A glycine in a loop, flanked by an aspartate on one side and two arginines on the other, marks the site examined here on the small ubiquitin-related modifier (SUMO) of flowering plants. The binder is an antibody Fv. All structures, and all effects on binding, come from computational prediction and not from measurement at the bench.

Target: MSGIPNSEQEETKPSTDQLVHINLKVKDQNQNEVFFRIKRNTQLKKLMTAYCDRQSVDPNTIVFLFDGRRLKETQTPEELDMEDGDEIDAMLHQTGGSTI

Starting Fv: VH: EVQLVESGAEVKKPGSSVKVSCKASGGTLGSRRVSWVRQAPGQGLEWMGGILTRLGTANYAQKFQGRVTITADRSTSTVYMELSGLRSEDTAVYYCARRRVGLSSSYLGLWGRGTLVTVSS VL: QSVLTQPPSASGTPGQRVTISCSGSSSNFVFTNVYWYQQLPGTAPKLLIYRNNERPSGVPDRFSGSKSGTSASLAISGLRSEDEADYYCATNDFDSFDVVFGGGTKLTVL

In silico complex, binder last:
Amino acid sequence: MSGIPNSEQEETKPSTDQLVHINLKVKDQNQNEVFFRIKRNTQLKKLMTAYCDRQSVDPNTIVFLFDGRRLKETQTPEELDMEDGDEIDAMLHQTGGSTI
Amino acid sequence: EVQLVESGAEVKKPGSSVKVSCKASGGTLGSRRVSWVRQAPGQGLEWMGGILTRLGTANYAQKFQGRVTITADRSTSTVYMELSGLRSEDTAVYYCARRRVGLSSSYLGLWGRGTLVTVSS
Amino acid sequence: QSVLTQPPSASGTPGQRVTISCSGSSSNFVFTNVYWYQQLPGTAPKLLIYRNNERPSGVPDRFSGSKSGTSASLAISGLRSEDEADYYCATNDFDSFDVVFGGGTKLTVL
């Protein structure tokens, strides 16, 4: 065995989809999950907009976190070194009191 | 599966530097953030800084800014923490930690055993 | 400036339920995730709770977490002598890469 072989490298030309896309999970405070597949070089604004549209959430009431830090719309999965299957937390901007 | 193996205990003089290593065994560092956390005898956990290993971008707690340098060598799956200008209050166990493989959450789920660094004259 | 405040100690008897509090000083605490670590004597910390209330595989369900407003809590039900340890809450700073630890709570099982 010549190293740590996760057969991620093939001799054939890799498909564009597999080289440039990742799957991301957006998880809210109630543990609801929404999955996205986006290009690694796409600004996360696309994901944030799509999430808010799907969840019927006002974009001004929500904060997205990756690695515990607030995501900015102009950032990309590539510059944040995101991996396939990584999770983004969707957090309400309002105070969390009384969520009974 | 993957284990973080730290270098051995060290005894250092005040004013000197120490460089502790943290090697991923049974796997690679991948593109994971590695943090350094220390704990002085009888004290709590104190985050010192961390590095995003694929990009080499390091961030440091304000308290250690200017004294700590964190680097990574992906070819050997090793992260280093160097602390300079050592004082007696730097006597502590130094841990490396990263998120657990297979989970996408950003938490410190995999810890090394700790390296005792003793600073004495 | 983010600070996590924990009681320095807690105690209980076997079979009881004990809670350990963690209070955040920053208004941004509401938007952060809280993590709990257990540190048995002479060992490295072990992740007990992540994302406020989730348990990693291998952590018994008698450990639970919650978070509301500026406060988070670790609960240990069915207390056992092996639960005697130091417990730390932690969070990531909202606007940096910093990990912030609480001061720790020494749990004694009587």

Numbering is sequential along each chain and follows no antibody scheme. Binder residues carry the prefix VH or VL; residues without a prefix belong to the target. Each variant is built on, and compared with, the best design so far, called the template.

VL F94->D replaces a CDR-L3 ring that rests against V63, L65 and R70, and whose backbone hydrogen-bonds to that of R70. The replacement is predicted to weaken binding greatly. No reliable pose is obtained, probably because a short, charged side chain cannot cover the nonpolar V63 and L65.

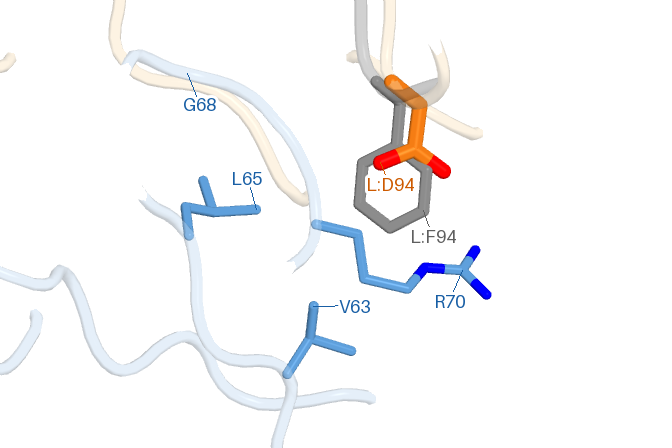
VL F94->D, overlaid on the template pose near V63, L65 and R70, with the old side chain gray, the new one orange and target residues blue. In every panel, a dashed line is a polar contact in that particular model; the text follows the consensus of the predictions, so the two can differ.

In VH R32->Y + R33->A + S106->A, the two CDR-H1 arginines originally form salt bridges with E83 and D67, respectively, and the CDR-H3 serine lies against D67. Predicted affinity is far lower, and the complex cannot be modelled with confidence. Removing positive charge opposite acidic loops is a plausible cause, although the replacements are not tested separately.

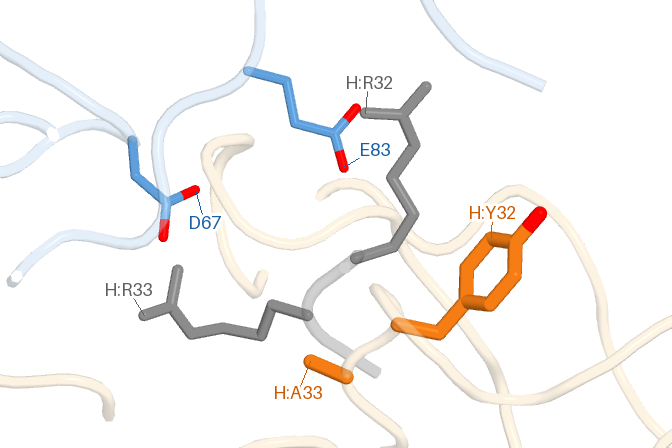
VH R32->Y and VH R33->A beside D67 and E83.

VL S96->W changes a CDR-L3 serine that only grazes R69. The result is a large predicted loss, with no dependable placement of the Fv. The indole may be too bulky for the space beside the target loop, or may distort CDR-L3.

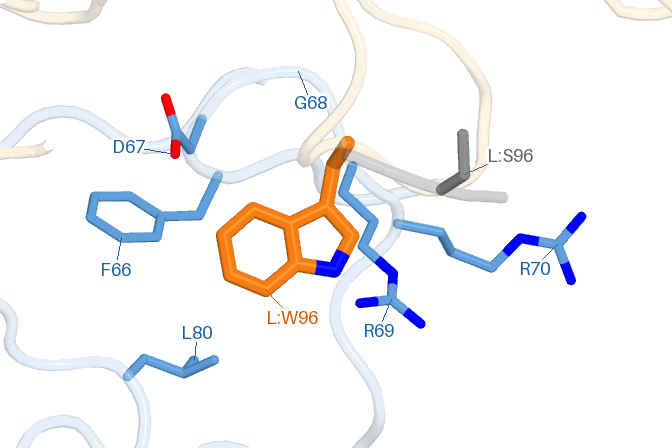
VL S96->W, overlaid on the template pose, with the target loop from F66 to R70.

Of the residues changed in VH T28->F + R54->G + V101->L, only VH R54, in CDR-H2, contacts the target steadily: it pairs with D81 but also sits near the like-charged R40. Predicted binding is greatly improved, and this variant becomes the template. VH L101 meets E83, VH G54 brushes E78, and VH F28 makes no lasting contact. The pose shifts, so that VH R33 trades its D67 salt bridge for hydrogen bonds with E79 and D81, and VL N33 loses a hydrogen bond to D89. Relief of repulsion from R40 may contribute, but no single replacement can be credited.

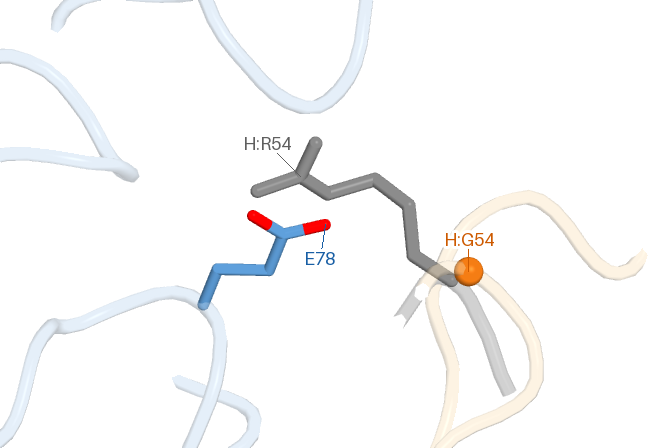
VH R54->G near E78, with the old binder overlaid on the new pose.

VH G54->R + VL N33->F + VL V99->I restores the arginine where glycine skims E78, removes a CDR-L1 hydrogen bond to D67, and enlarges a valine at the edge of R69. The combination is predicted to be strongly deleterious. In a shifted pose, VH R54 lies near R40 with no salt bridge, VL F33 rests on D67 and G68, and VL I99 remains marginal. In this arrangement, neither the charge nor the ring appears to find a suitable partner.

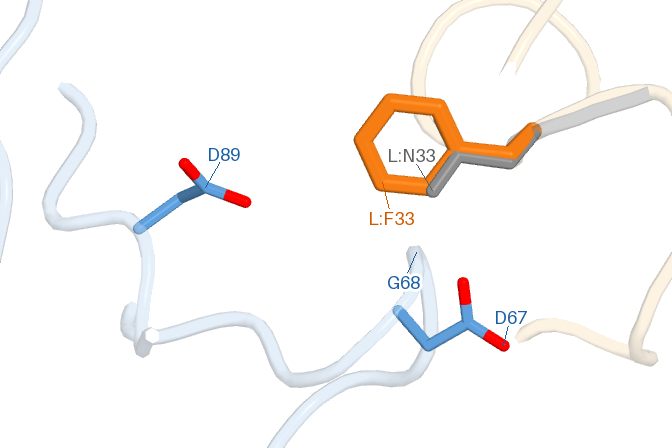
VL N33->F with D67, G68 and D89, the old binder overlaid on the new pose.

VH T53->P + VH G54->R + VL T32->L + VL N33->F repeats two of those replacements, adding changes at a CDR-H2 threonine with no steady contact and a CDR-L1 threonine that grazes G68. Predicted affinity is higher, and all four are carried into the new template. The pose shifts, and VH R54 now forms salt bridges with D81 and E83, while VL F33 lies against L65, D89 and M91. VL L32 just reaches L65, and VH R32 gains a salt bridge with D86. The same arginine and phenylalanine thus face acidic and largely nonpolar partners, respectively. VH P53, which stays clear of the target, and VL L32 may help by shaping their loops, though the absence of VL V99->I could also matter.

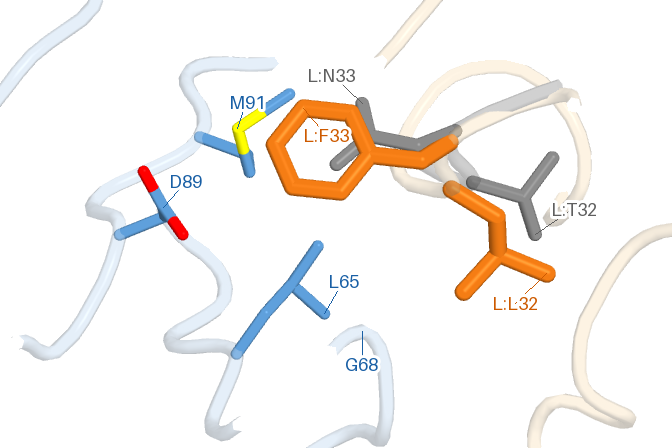
VL N33->F and VL T32->L with L65, D89 and M91, the old binder overlaid on the new pose.

VH R99->G + VL F31->I + VL F33->Y alters an arginine that brushes D67 and both CDR-L1 rings: VL F31 covers V63, M91, L92 and H93, and VL F33 covers L65, D89 and M91. Predicted binding is sharply reduced. VL I31 retains only V63 and M91, VL Y33 hydrogen-bonds to D89 but leaves L65 and M91, and VH G99 has no steady contact. The new polar bond probably fails to repay the lost nonpolar coverage.

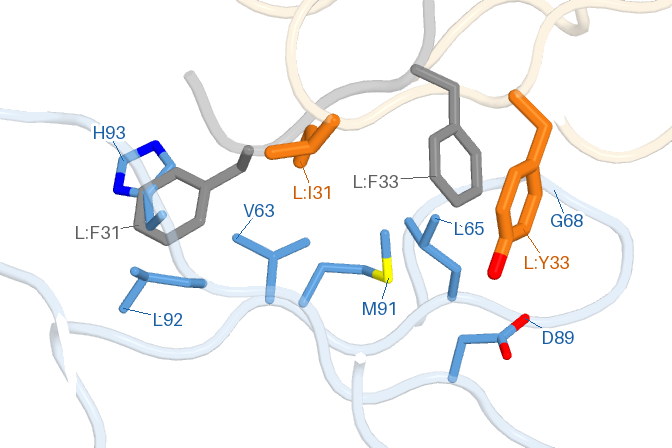
VL F31->I and VL F33->Y with V63, L65, D89, M91, L92 and H93.

In VH L52->G + L55->F + Y107->D, the first CDR-H2 leucine originally touches L80, the second touches E79 and D81, and the CDR-H3 tyrosine hydrogen-bonds to R69. A large loss is predicted. VH G52 only skims D81, VH F55 moves to E78 and E79, and VH D107 makes no stable contact. As the pose shifts, VH R54 loses its D81 salt bridge and approaches R40, suggesting that the leucines help keep CDR-H2 aligned.

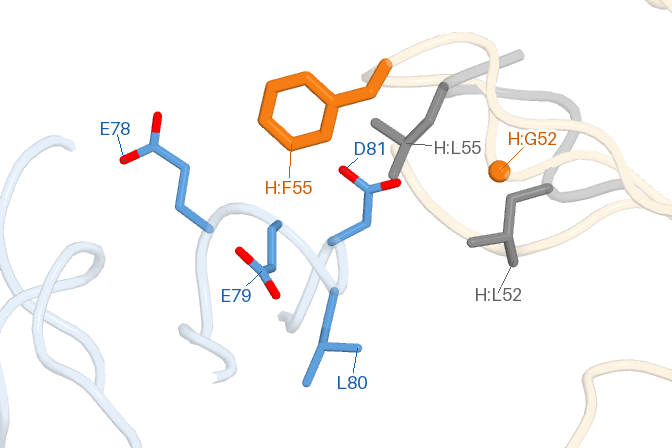
VH L55->F and VH L52->G with E78, E79, L80 and D81.

VH R33->Y + VH S105->N + VL R51->Y replaces two arginines that lie near like charges, R69 and K27, respectively. The CDR-L2 residue VL R51 also pairs with D89, while VH S105 hydrogen-bonds to D89 and touches D67. The variant is predicted to weaken binding severely and yields no trustworthy pose. Disturbing both of these partners of D89 may outweigh any relief of repulsion.

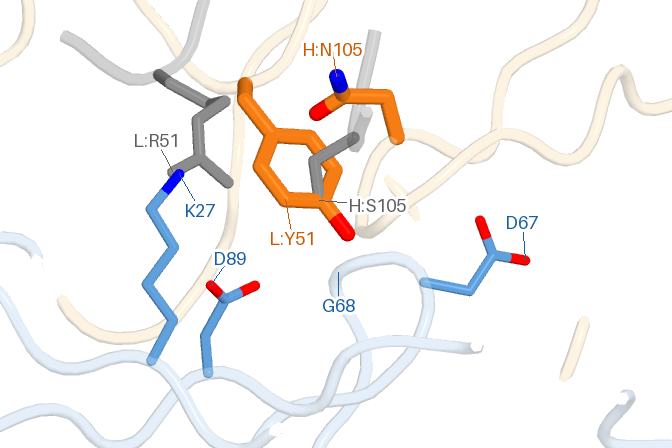
VL R51->Y and VH S105->N with K27, D67 and D89.

VL D95->Q neutralizes a CDR-L3 aspartate that forms a salt bridge with R70 and a backbone hydrogen bond with K72. Predicted affinity falls steeply, and the position of the Fv becomes uncertain. Glutamine is longer and uncharged, so this basic stretch of the target likely needs the compact carboxylate.

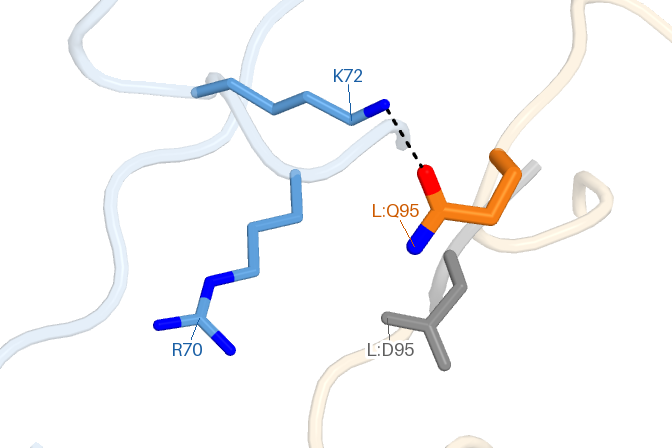
VL D95->Q beside R70 and K72.

VH S105->T + VH Y107->P + VL R51->L + VL F94->D changes the same two partners of D89, the tyrosine on R69, and the ring on V63 and R70. The set is predicted to be highly deleterious, leaving no credible pose. VL F94->D alone had that effect on the starting design, so little can be inferred about the others.

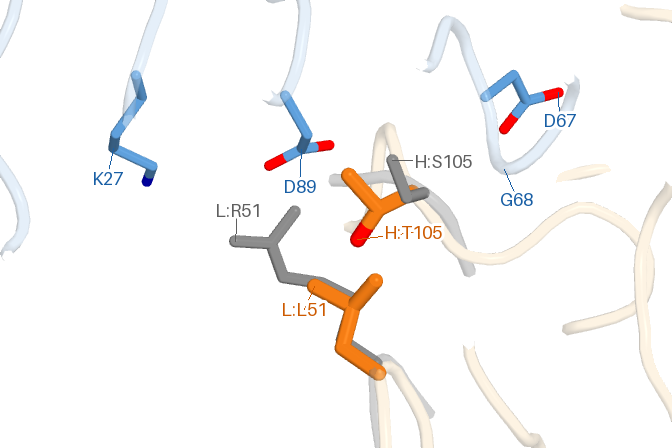
VH S105->T and VL R51->L, overlaid on the template pose, with K27, D67 and D89.

VH R54->E + VL R51->K + VL F94->M + VL F97->Y reverses the charge facing D81 and E83, exchanges the cation at D89, and alters the CDR-L3 rings on V63 and R70 (VL F94) and on R69 (VL F97). Predicted binding is much reduced, and no arrangement is well supported. A glutamate between two target carboxylates is the likeliest liability, though the milder replacements may add to it.

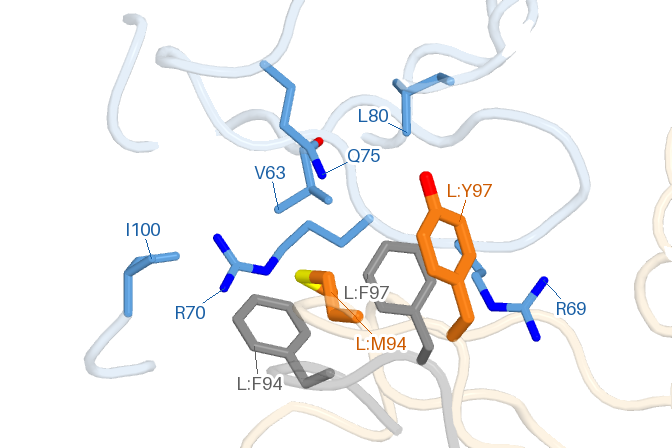
VL F94->M and VL F97->Y, overlaid on the template pose, with V63, R69 and R70.

VH G30->D + VL N28->T + VL R51->W + VL N92->Y replaces, in order, a glycine grazing E83, an asparagine without steady contact, the arginine paired with D89, and a CDR-L3 asparagine that hydrogen-bonds to the G68 backbone and touches R69. The predicted loss is large, and the complex is not confidently resolved. Bulky rings in place of polar contacts, or a new acid near E83, could each be responsible.

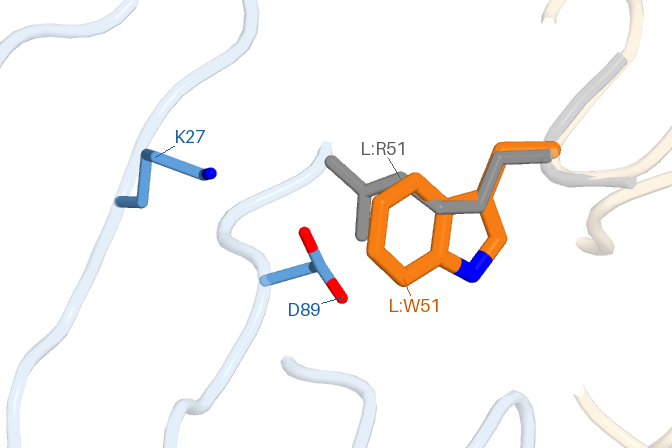
VL R51->W, overlaid on the template pose, with K27 and D89.

VH Y107->G removes the CDR-H3 side chain that lies against R69 and hydrogen-bonds to it. The replacement is predicted to strengthen binding and is kept in the template. VH G107 has no steady contact and VL F97 no longer leans on R69, but VH S105 gains a hydrogen bond to the G68 backbone. Glycine may let CDR-H3 settle more closely against this loop. The earlier aspartate and proline lack its flexibility, and both came with other changes.

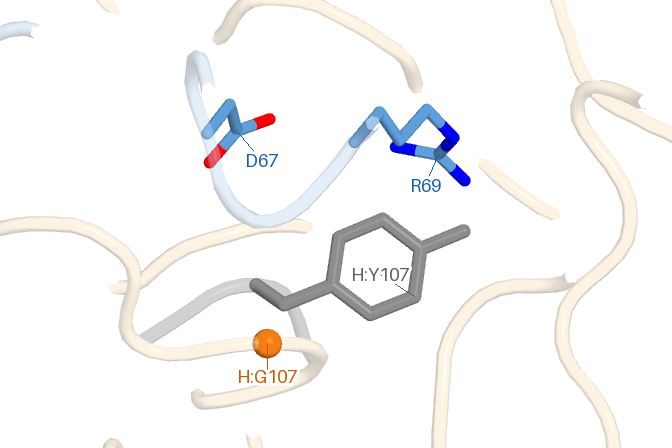
VH Y107->G with D67 and R69.

In VH R32->S + VH L55->I + VL N92->L + VL F94->L, the arginine originally touches F66 and D67 and pairs with E83 and D86. VH L55 meets E79 and D81, VL N92 bonds to G68, and VL F94 spans V63 and R70. Predicted affinity is much lower. VH S32 loses steady contact, VH I55 keeps only D81, VL L92 stays on G68 and R69 without the hydrogen bond, and VL L94 keeps only R70. The losses probably accumulate, despite new contacts from VH S31 to D81 and E83.

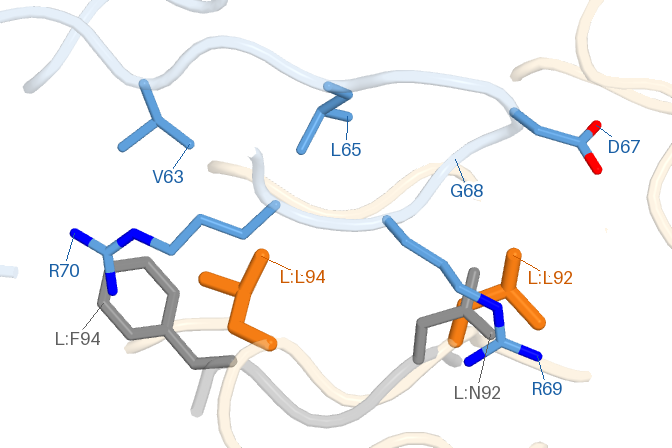
VL N92->L and VL F94->L with V63, G68, R69 and R70.

VH F28->T + VH L103->I + VL F33->R + VL D95->N changes two VH residues with no steady contact, the ring on L65, D89 and M91, and the aspartate at R70 and K72. It is predicted to weaken binding markedly. The Fv adopts a different pose, in which VL R33 pairs with D89 and touches D67, VL N95 only brushes R70, and VH I103 skims E83 and D86. The new salt bridge apparently cannot replace both the nonpolar contacts and the pairing with R70.

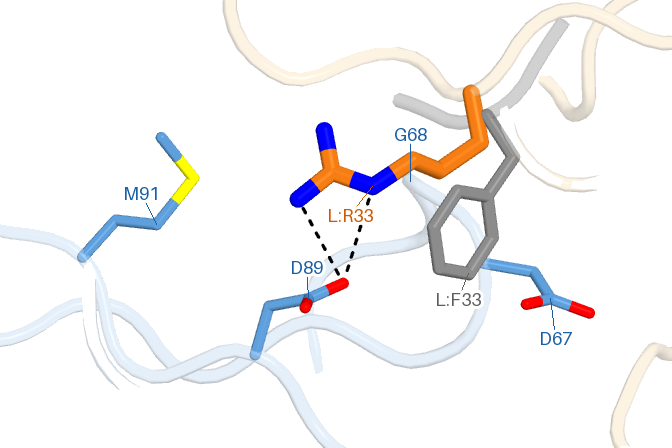
VL F33->R with D67, D89 and M91, the old binder overlaid on the new pose.

VH R32->F + VL F33->N + VL F94->D removes the arginine paired with E83 and D86, the ring on L65 and M91, and the ring on V63 and R70. A large predicted loss follows, with no convincing pose. A nonpolar group now takes a position facing acids and polar groups take positions facing nonpolar surface, although VL F94->D may suffice as an explanation.

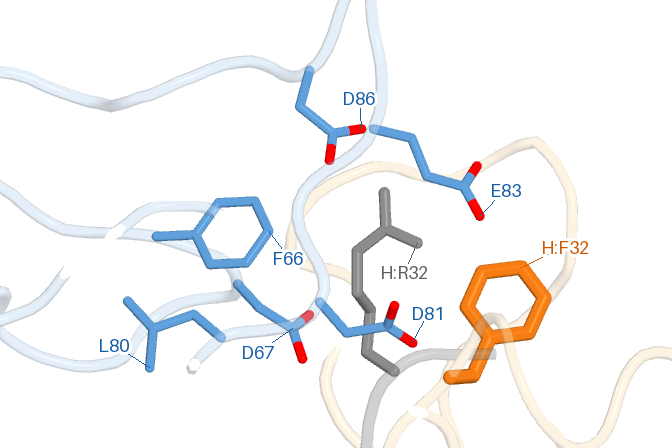
VH R32->F, overlaid on the template pose, with F66, D67, E83 and D86.

VH L29->G + R33->Y + R54->Q replaces a leucine grazing E83, the arginine near R69, and the arginine paired with D81 and E83. Predicted binding is reduced. The pose shifts: VH G29 makes a backbone hydrogen bond with E11, VH Y33 meets D81, and VH Q54 only skirts R40 and E78. VH R32 gains D81 but gives up F66 and D86. These new contacts seem a poorer match than those they displace.

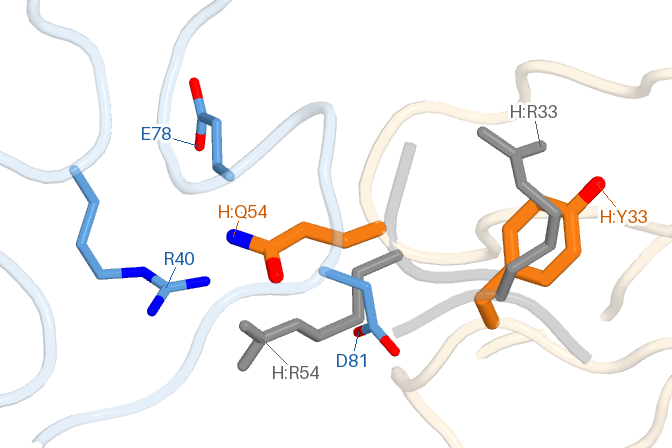
VH R54->Q and VH R33->Y with R40, E78 and D81, the old binder overlaid on the new pose.

The best design overall carries VH T28->F + T53->P + V101->L + Y107->G and VL T32->L + N33->F, with VH R54 restored. Its predicted affinity is far higher than that of the starting Fv, and its interface is modelled with confidence.

Final Fv: VH: EVQLVESGAEVKKPGSSVKVSCKASGGFLGSRRVSWVRQAPGQGLEWMGGILPRLGTANYAQKFQGRVTITADRSTSTVYMELSGLRSEDTAVYYCARRRLGLSSSGLGLWGRGTLVTVSS VL: QSVLTQPPSASGTPGQRVTISCSGSSSNFVFLFVYWYQQLPGTAPKLLIYRNNERPSGVPDRFSGSKSGTSASLAISGLRSEDEADYYCATNDFDSFDVVFGGGTKLTVL

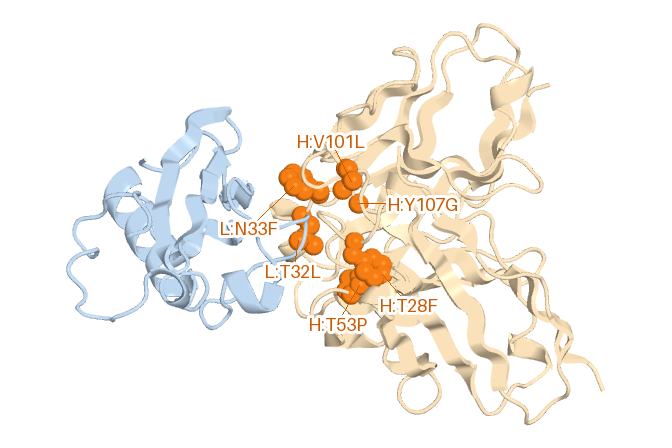
The final complex, with the target pale blue, the binder pale orange and side chains that differ from the start as orange spheres.

The predictions favor phenylalanines at VL 31, 33 and 94 over the largely nonpolar surface of V63, L65, M91 and L92, and a carboxylate at VL 95 opposite R70. They favor arginines at VH 32 and 54 facing D81, E83 and D86, provided the pose keeps VH R54 on the acids and away from R40. The preferred design also pairs VL R51 with D89, holds the G68 backbone through the small polar VH S105 and VL N92, and sets leucines at VH 52 and 55 against E79 to D81. Glycine is favored over tyrosine at VH 107.

The clearest replacements to avoid, each predicted to be deleterious alone, are aspartate at VL 94, glutamine at VL 95 and tryptophan at VL 96. The other preferences rest on combined replacements and are less certain, but they argue against placing acids opposite the acidic loops or trading nonpolar coverage for an isolated polar bond.